A binder to this site on hydroxymyristoyl-ACP dehydratase, from Myxococcota, has to cover greasy side chains that lie among polar backbone groups and scattered charges. Burying the greasy parts can pay, but polar groups that lose their water need new partners.

The target sequence is: MHSLLKNLPHEGPMLFLDDVEEVSWSTIRTRTTFGPDFLMVHEGAVSPLVVLELFAQSAAALMAHRQAKTDRPDVSGFLLGARKLDVHVDAFAVGDVVRTEAEEKWGAGALAQFDCRCFLGDRLVAEGAINVAAGSL

The starting design, a 72-residue minibinder with a short strand and three helices, is: RPVFRTIASLVYKMLKRGKKMTEKEIKELIKKLKKKYGMEDDEEDIELSLRYGVEVFKTVSENLGLKFEALQ

Predicted starting complex, target first:
Amino acid sequence: MHSLLKNLPHEGPMLFLDDVEEVSWSTIRTRTTFGPDFLMVHEGAVSPLVVLELFAQSAAALMAHRQAKTDRPDVSGFLLGARKLDVHVDAFAVGDVVRTEAEEKWGAGALAQFDCRCFLGDRLVAEGAINVAAGSL
Amino acid sequence: RPVFRTIASLVYKMLKRGKKMTEKEIKELIKKLKKKYGMEDDEEDIELSLRYGVEVFKTVSENLGLKFEALQ
Repeated sequence: MHSLLKNLPHEGPMLFLDDVEEVSWSTIRTRTTFGPDFLMVHEGAVSPLVVLELFAQSAAALMAHRQAKTDRPDVSGFLLGARKLDVHVDAFAVGDVVRTEAEEKWGAGALAQFDCRCFLGDRLVAEGAINVAAGSL
Repeated sequence: RPVFRTIASLVYKMLKRGKKMTEKEIKELIKKLKKKYGMEDDEEDIELSLRYGVEVFKTVSENLGLKFEALQ
């Protein structure tokens, strides 16, 4: 398991990322397998809305990577929603492996925006733009 | 300590602690957080966040063996 994932604060079942395949200054690619014990399995399938969580956790991992490259204090953040979400599947099946890409487009003060995409094999199955706000709850 | 939380992860944490939330309560939490951080209230985005929060509540309840009708 990539070291960035070990530092994420998500409880075990709520951590949806299995690995970080690549990370750079402004981009990250993660991998998730929807195994039979995956938290969001319902009636043998996974709702495609889980990509919102994959986007959020991938963005969190990218920001943790960038935080480690600076001497800035630790900052909490919230995914408050998606400005846009397009989904091209009705559901994921148990056994599906997806890859999620997140790119930070801009940030100002406590706000940041990420463009995100999710792939099943080579197939683009979701894309969106998410907004993240820094701060305590 | 660095944390990104989704509405879904907050719903999950509350469910794990035995707190029940209605759809209305989840929606109000979403609105409150968006307003706190100066983000534009977009009804479409709020509805999307709500649908995912409700999906988490239902699915996790079933997977943990909890039989809830709380979001009816």

All structures and binding effects here are computed predictions, not experimental findings. The working design is the best so far, and every substitution is in the binder.

Trial 1 combines S9L, D45P, Y52F and V56A. Ser9 touches target Met14, and on the third helix Asp45 hydrogen-bonds to the backbone of target Ala82, Tyr52 lies against target Leu49, Val50, Leu52 and Glu53, and Val56 meets target Met40. The set renders the binder much less sticky in the prediction. No reliable pose emerges, though proline may disturb the helix. The starting design stays.

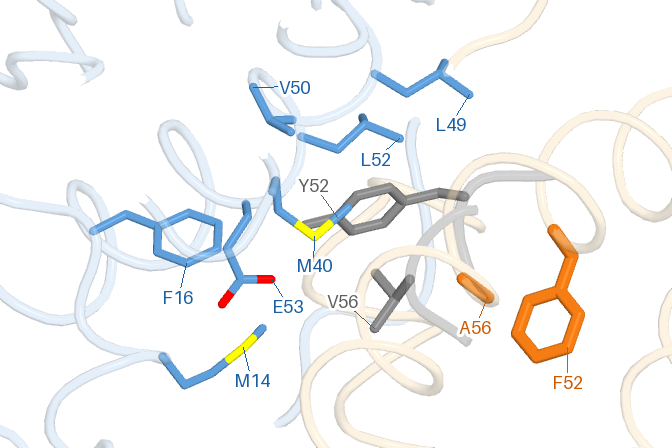
Y52F and V56A overlaid on the earlier pose near target Met40, Leu52 and Glu53, with old side chains gray, new ones orange and target residues blue. Throughout, dashed lines are the polar contacts of just the one model drawn; the text follows the consensus of the predictions, so the two can differ.

Trial 2 makes V3E, Y37F, V56F and N63K. Val3 pairs with the backbone of target Gly77, Tyr37 in the second helix covers target Phe78, Leu80 and Ala133, Val56 meets target Met40, and Asn63 bonds to the backbone of target Leu39 and Val41. Predicted affinity improves greatly, and this becomes the working design. Phe56 spans target Met14, Leu39 and Met40, while Phe37 trades target Phe78 for Gly135 and Leu137. Glu3 adds backbone pairing with target Val75, and Lys63 bonds to the backbone of target Phe38 and Val41. Fuller hydrophobic coverage probably helps, although no substitution is isolated.

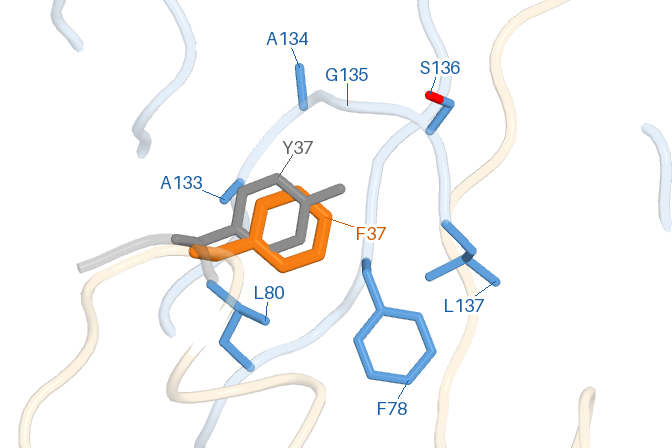
Y37F beside target Leu80, Ala133, Gly135 and Leu137.

Trial 3 brings R1S, E3K, F37R and Y52F. Arg1 and Glu3 touch target Pro9, Phe37 lies by target Leu80 and Leu137, and Tyr52 hydrogen-bonds to target Glu53. The combination seems unfavorable to modelled binding and is dropped. Ser1 loses contact, Lys3 keeps only its pairing with target Gly77, and Phe52 cannot make the hydroxyl bond. Arg37 reaches only target Phe78, its charge probably ill suited to the nonpolar patch.

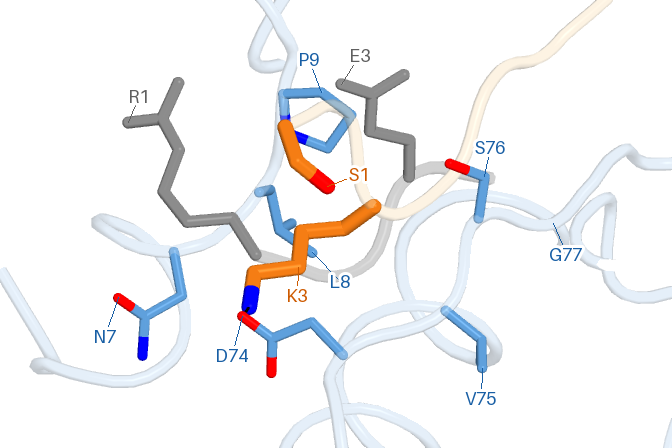
E3K and R1S near target Pro9, Asp74 and Gly77.

Trial 4 pairs K34M with S49N. Lys34 bonds to the backbone of target Leu80, while Ser49 has no lasting contact. The predicted consequence is better binding, and both substitutions join the working design. Met34 makes no persistent contact, but Asn49 bonds to the backbone of target Ala82, plausibly because its amide reaches farther than a hydroxyl. The binder's strand also gains pairing with target Phe78.

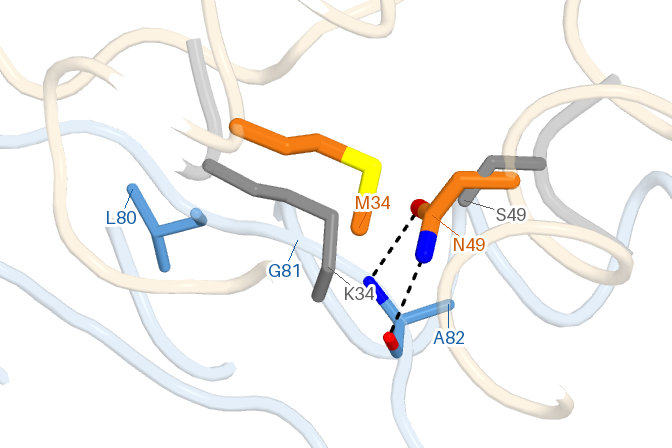
S49N and K34M near target Leu80, Gly81 and Ala82.

Trial 5 tests I7M, M39V, D45V and T59Y. Ile7 touches target Leu79, the loop residue Met39 lies across target Leu79, Leu80 and Asn131 through Ala133, Asp45 meets target Arg83, and Thr59 meets target Met40. When introduced, these are expected to impair binding severely, and they are discarded. The model finds no dependable placement; valine may be too short to replace Met39.

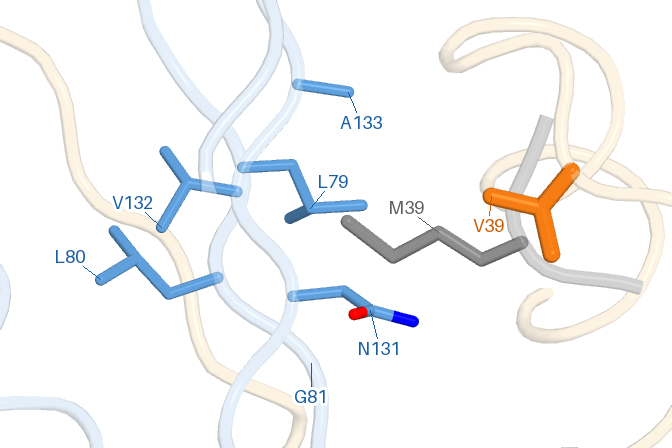
M39V overlaid on the earlier pose beside target Leu79, Leu80 and Ala133.

Trial 6 makes D45S and Y52Q on the third helix. Asp45 rests against target Arg83, and Tyr52 against target Leu49, Leu52 and Glu53. The pair seems to help predicted binding and enters the working design. Ser45 only grazes target Ala82 and Arg83, and Gln52 keeps just target Leu52. The contacts do not explain the gain, though smaller polar residues might let the helix settle more easily.

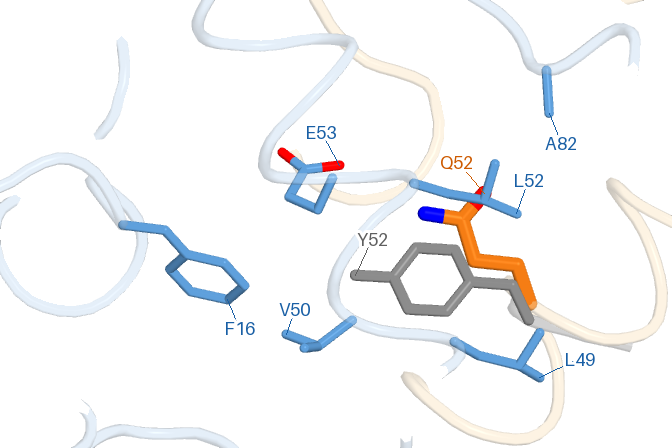
Y52Q near target Leu49, Leu52 and Glu53.

Trial 7 combines R5V, T6L, E62Q and K63Y. The old side chains all make hydrogen bonds: Arg5 to the backbone of target Pro9, Thr6 to target Glu53, Glu62 to target His42, and Lys63 to the backbone of target Val41. The changes leave the modelled binder far less sticky and are not kept. No trustworthy pose results, perhaps because polar anchors on both strand and helix change together.

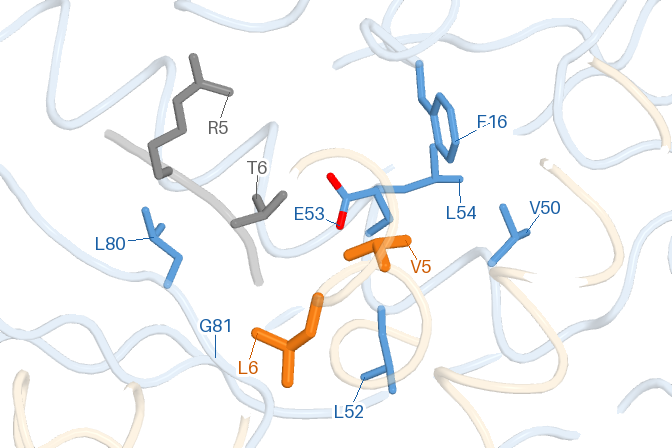
R5V and T6L overlaid on the earlier pose near target Glu53 and Leu80.

Trial 8 makes R5D, I7S, D41Q and T59E. Arg5 pairs with target Phe78 and Leu80, Ile7 pairs with target Leu80 and touches Leu79, Asp41 brushes target Asn131, and Thr59 meets target Met40. Computed affinity declines steeply, so the working design stands. Asp5 retains only target Pro9, Ser7 hardly makes contact, and Gln41 makes none that lasts. Glu59 gains a bond to target His42, apparently too little to offset the lost strand pairing.

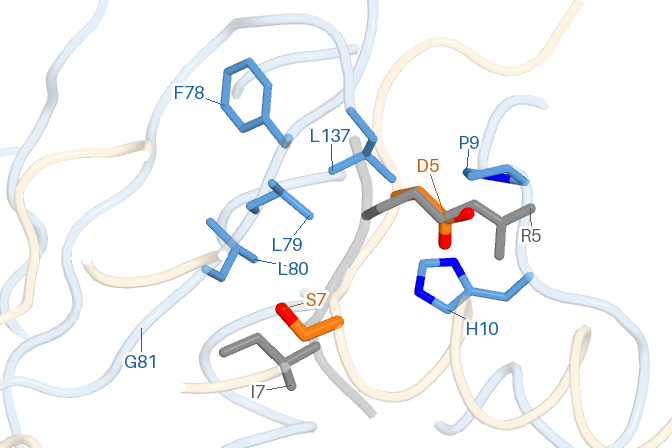
R5D and I7S beside target Pro9, Phe78, Leu79 and Leu80.

Trial 9 pairs I7T with L48I. Ile7 lies along target Leu79 and Leu80, and Leu48 sits among target Leu52, Ala82, Lys84 and Leu85. These appear highly unfavorable to predicted binding and are set aside. Thr7 loses its hold, and Ile48 no longer reaches target Ala82. Binder Phe4 also leaves target Met63, Ala64 and Ala68, suggesting that even modest changes can unseat the strand.

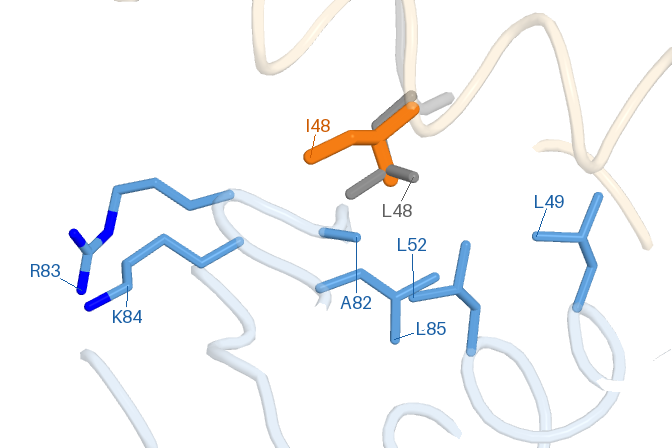
L48I among target Leu52, Ala82, Lys84 and Leu85.

Trial 10 makes A8G and N49Q. Ala8 skims target Met14 and Glu53, and Asn49 bonds to the backbone of target Ala82. Modelled binding worsens markedly, and neither is retained. Gly8 loses contact, Gln49 bonds to the backbone of target Leu80 instead, and the binder shifts, losing pairing with target Ser76 and Phe78. The longer amide may favor a different alignment, or glycine may loosen the first helix.

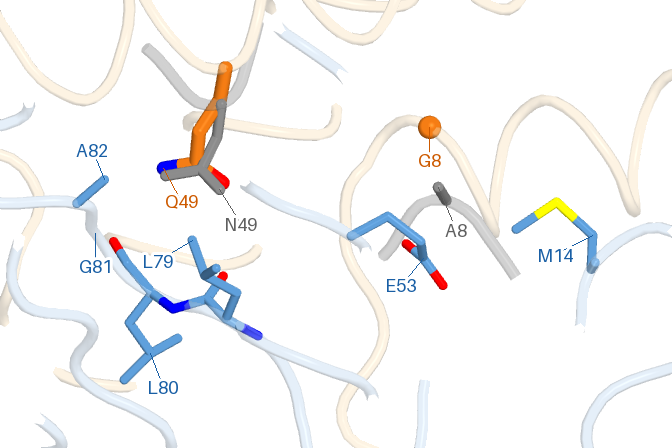
N49Q and A8G near target Met14, Glu53, Leu80 and Ala82.

Trial 11 brings A8K, F37N, E55L and T59V. Ala8 is close to target Glu53, Phe37 covers target Leu79, Ala133 through Gly135 and Leu137, Glu55 bonds to target Ser47, and Thr59 touches target Met40. Introducing them greatly impairs predicted binding, leaving the working design unchanged. Lys8 forms a salt bridge with target Glu53, Leu55 reaches target Met40, and Val59 reaches target His42. However, the bond to target Ser47 disappears and Asn37 keeps only target Leu79, losses that probably outweigh the gains.

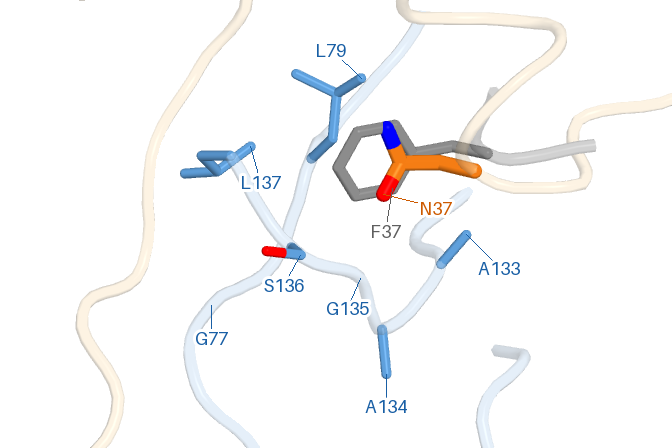
F37N beside target Leu79, Ala133, Gly135 and Leu137.

Trial 12 tests K36Y and M39Y. Lys36 bonds to the backbone of target Ser136, and Met39 stretches across target Leu79 through Gly81 and Asn131 through Ala133. The pair seems to hurt computed binding badly and is dropped. Tyr36 only brushes target Ser136, while Tyr39 contacts just target Asn131, bonding to its backbone. A rigid ring probably cannot follow this surface as methionine does.

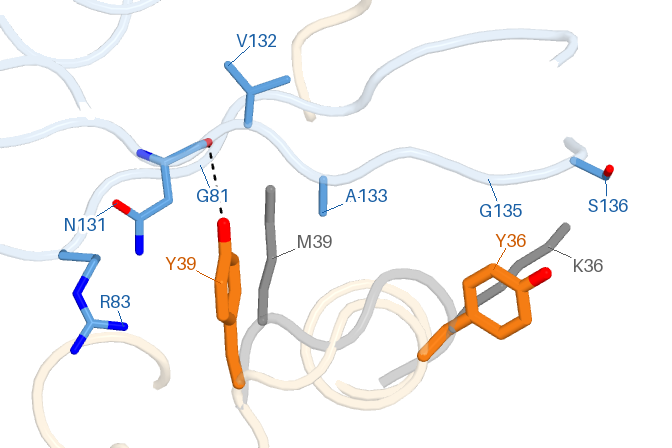
M39Y and K36Y near target Asn131, Ala133 and Ser136.

Trial 13 makes L10F and E62H. Leu10 lightly touches target Leu79 and Leu137, and Glu62 bonds to target His42. These render the binder less sticky in the model and are not carried forward. Phe10 settles against target Leu79, while His62 touches target His42 without the hydrogen bond. The added nonpolar contact may not repay that loss.

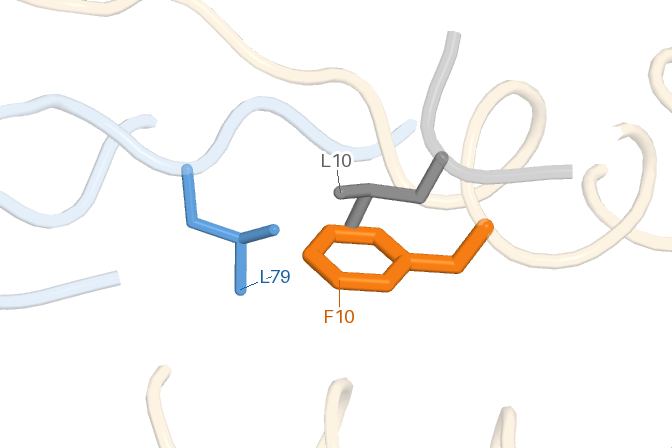
L10F beside target Leu79, with the earlier binder overlaid on the new pose.

Trial 14 pairs E62Y with K63L on the third helix. Glu62 bonds to target His42, and Lys63 touches target Leu39 while bonding to the backbone of target Val41. Expected affinity falls sharply, and the working design stays. Tyr62 still meets target His42 and Leu63 still meets target Leu39, but the hydrogen bonds are gone, suggesting that this loop needs polar partners.

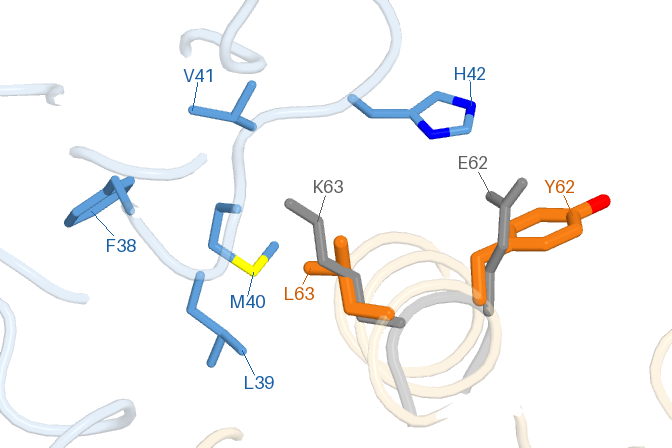
K63L and E62Y beside target Leu39, Val41 and His42.

Trial 15 makes S45G and V60K. Ser45 grazes target Ala82 and Arg83, and Val60 touches target Leu39. They seem strongly unfavorable to modelled binding and are discarded. Both new residues keep the same neighbors, so their contacts explain little. Glycine may destabilize the helix, or lysine may bring charge into a greasy spot.

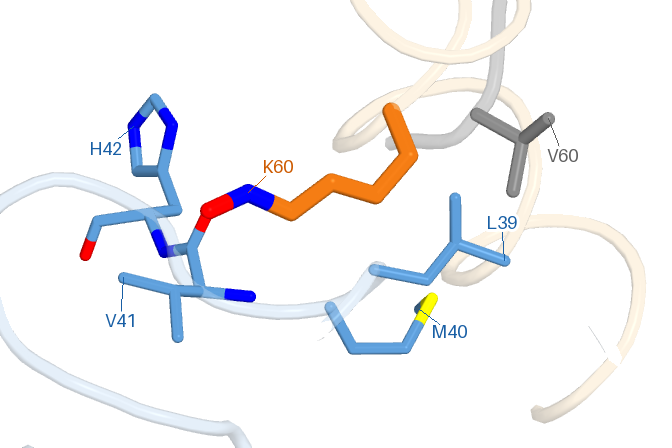
V60K near target Leu39 and Met40.

Trial 16 combines N49Y and Q52R. Asn49 bonds to the backbone of target Ala82, and Gln52 touches target Leu52. The predicted consequence is much weaker binding, and the pair is rejected. The variant has no credible pose, possibly because the larger side chains crowd this face of the helix.

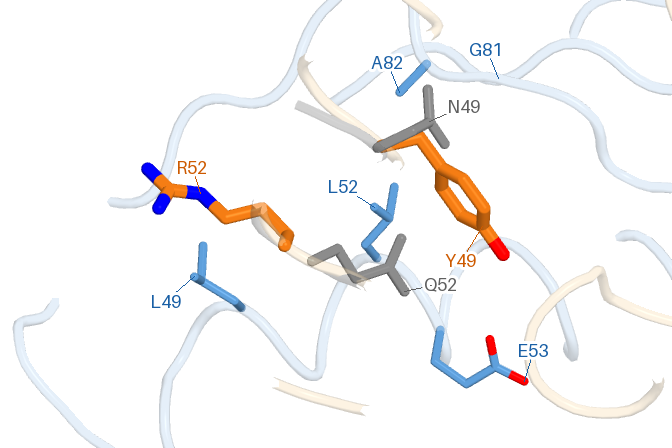
N49Y and Q52R overlaid on the earlier pose near target Leu52, Glu53 and Ala82.

Trial 17 makes R5L and F56Y. Arg5 bonds to the backbone of target Pro9 and touches target Leu137, while Phe56 covers target Met14, Leu39 and Met40. Once introduced, they substantially impair predicted binding and are not kept. Leu5 preserves its backbone pairing but trades target Pro9 and Leu137 for Leu79. Tyr56 leaves target Leu39 for Phe16 and Glu53, and binder Ile7 loses its pairing with target Leu80. The missing arginine bond or a partly buried hydroxyl could be responsible.

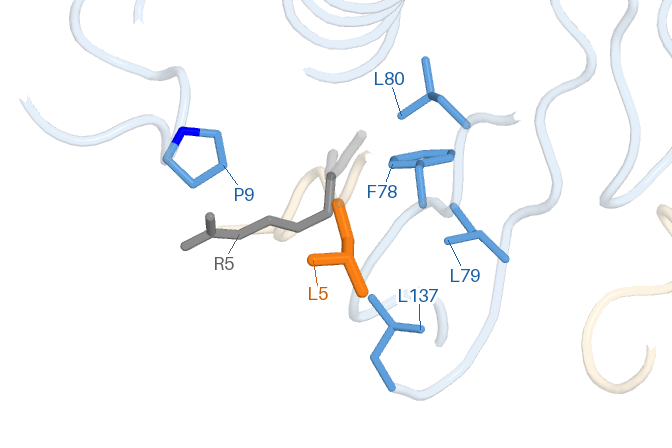
R5L beside target Pro9, Leu79 and Leu137.

The best design overall is the one from trial 6, carrying V3E, K34M, Y37F, D45S, S49N, Y52Q, V56F and N63K. It has a confidently modelled interface and is predicted to bind far better than the starting design.

Its sequence is: RPEFRTIASLVYKMLKRGKKMTEKEIKELIKKLMKKFGMEDDEESIELNLRQGVEFFKTVSEKLGLKFEALQ

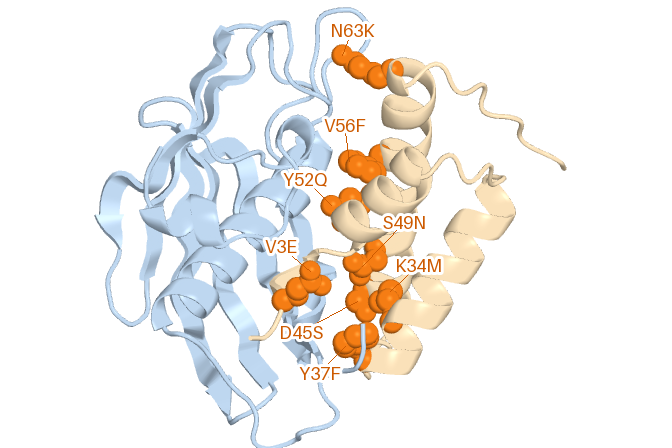
The final complex, with the target pale blue, the binder pale orange and side chains that differ from the start shown as orange spheres.

Substitutions always come in groups here, so preferences at single positions are inferences. The predictions favor a binder strand paired with the backbone of target Ser76, Phe78 and Leu80, supported by Phe4 against target Ala60, Met63 and Ala64 and by Ile7 against target Leu79. They favor nonpolar cover elsewhere too: Phe37 and flexible Met39 over the surface around target Leu79 and Ala133, Leu48 by target Leu85, and Phe56 and Val60 at target Leu39.

Around these contacts, the predictions favor polar side chains with the reach to find a partner: binder Arg5, Lys36, Asn49 and Lys63 for the target backbone, and binder Thr6, Glu55 and Glu62 for target Glu53, Ser47 and His42. At binder positions 45 and 52 they favor neutral, polar serine and glutamine. They argue against charged or polar replacements at the hydrophobic anchors, proline or glycine in the helices, extra bulk at binder position 49, and trading established hydrogen bonds for nonpolar contact.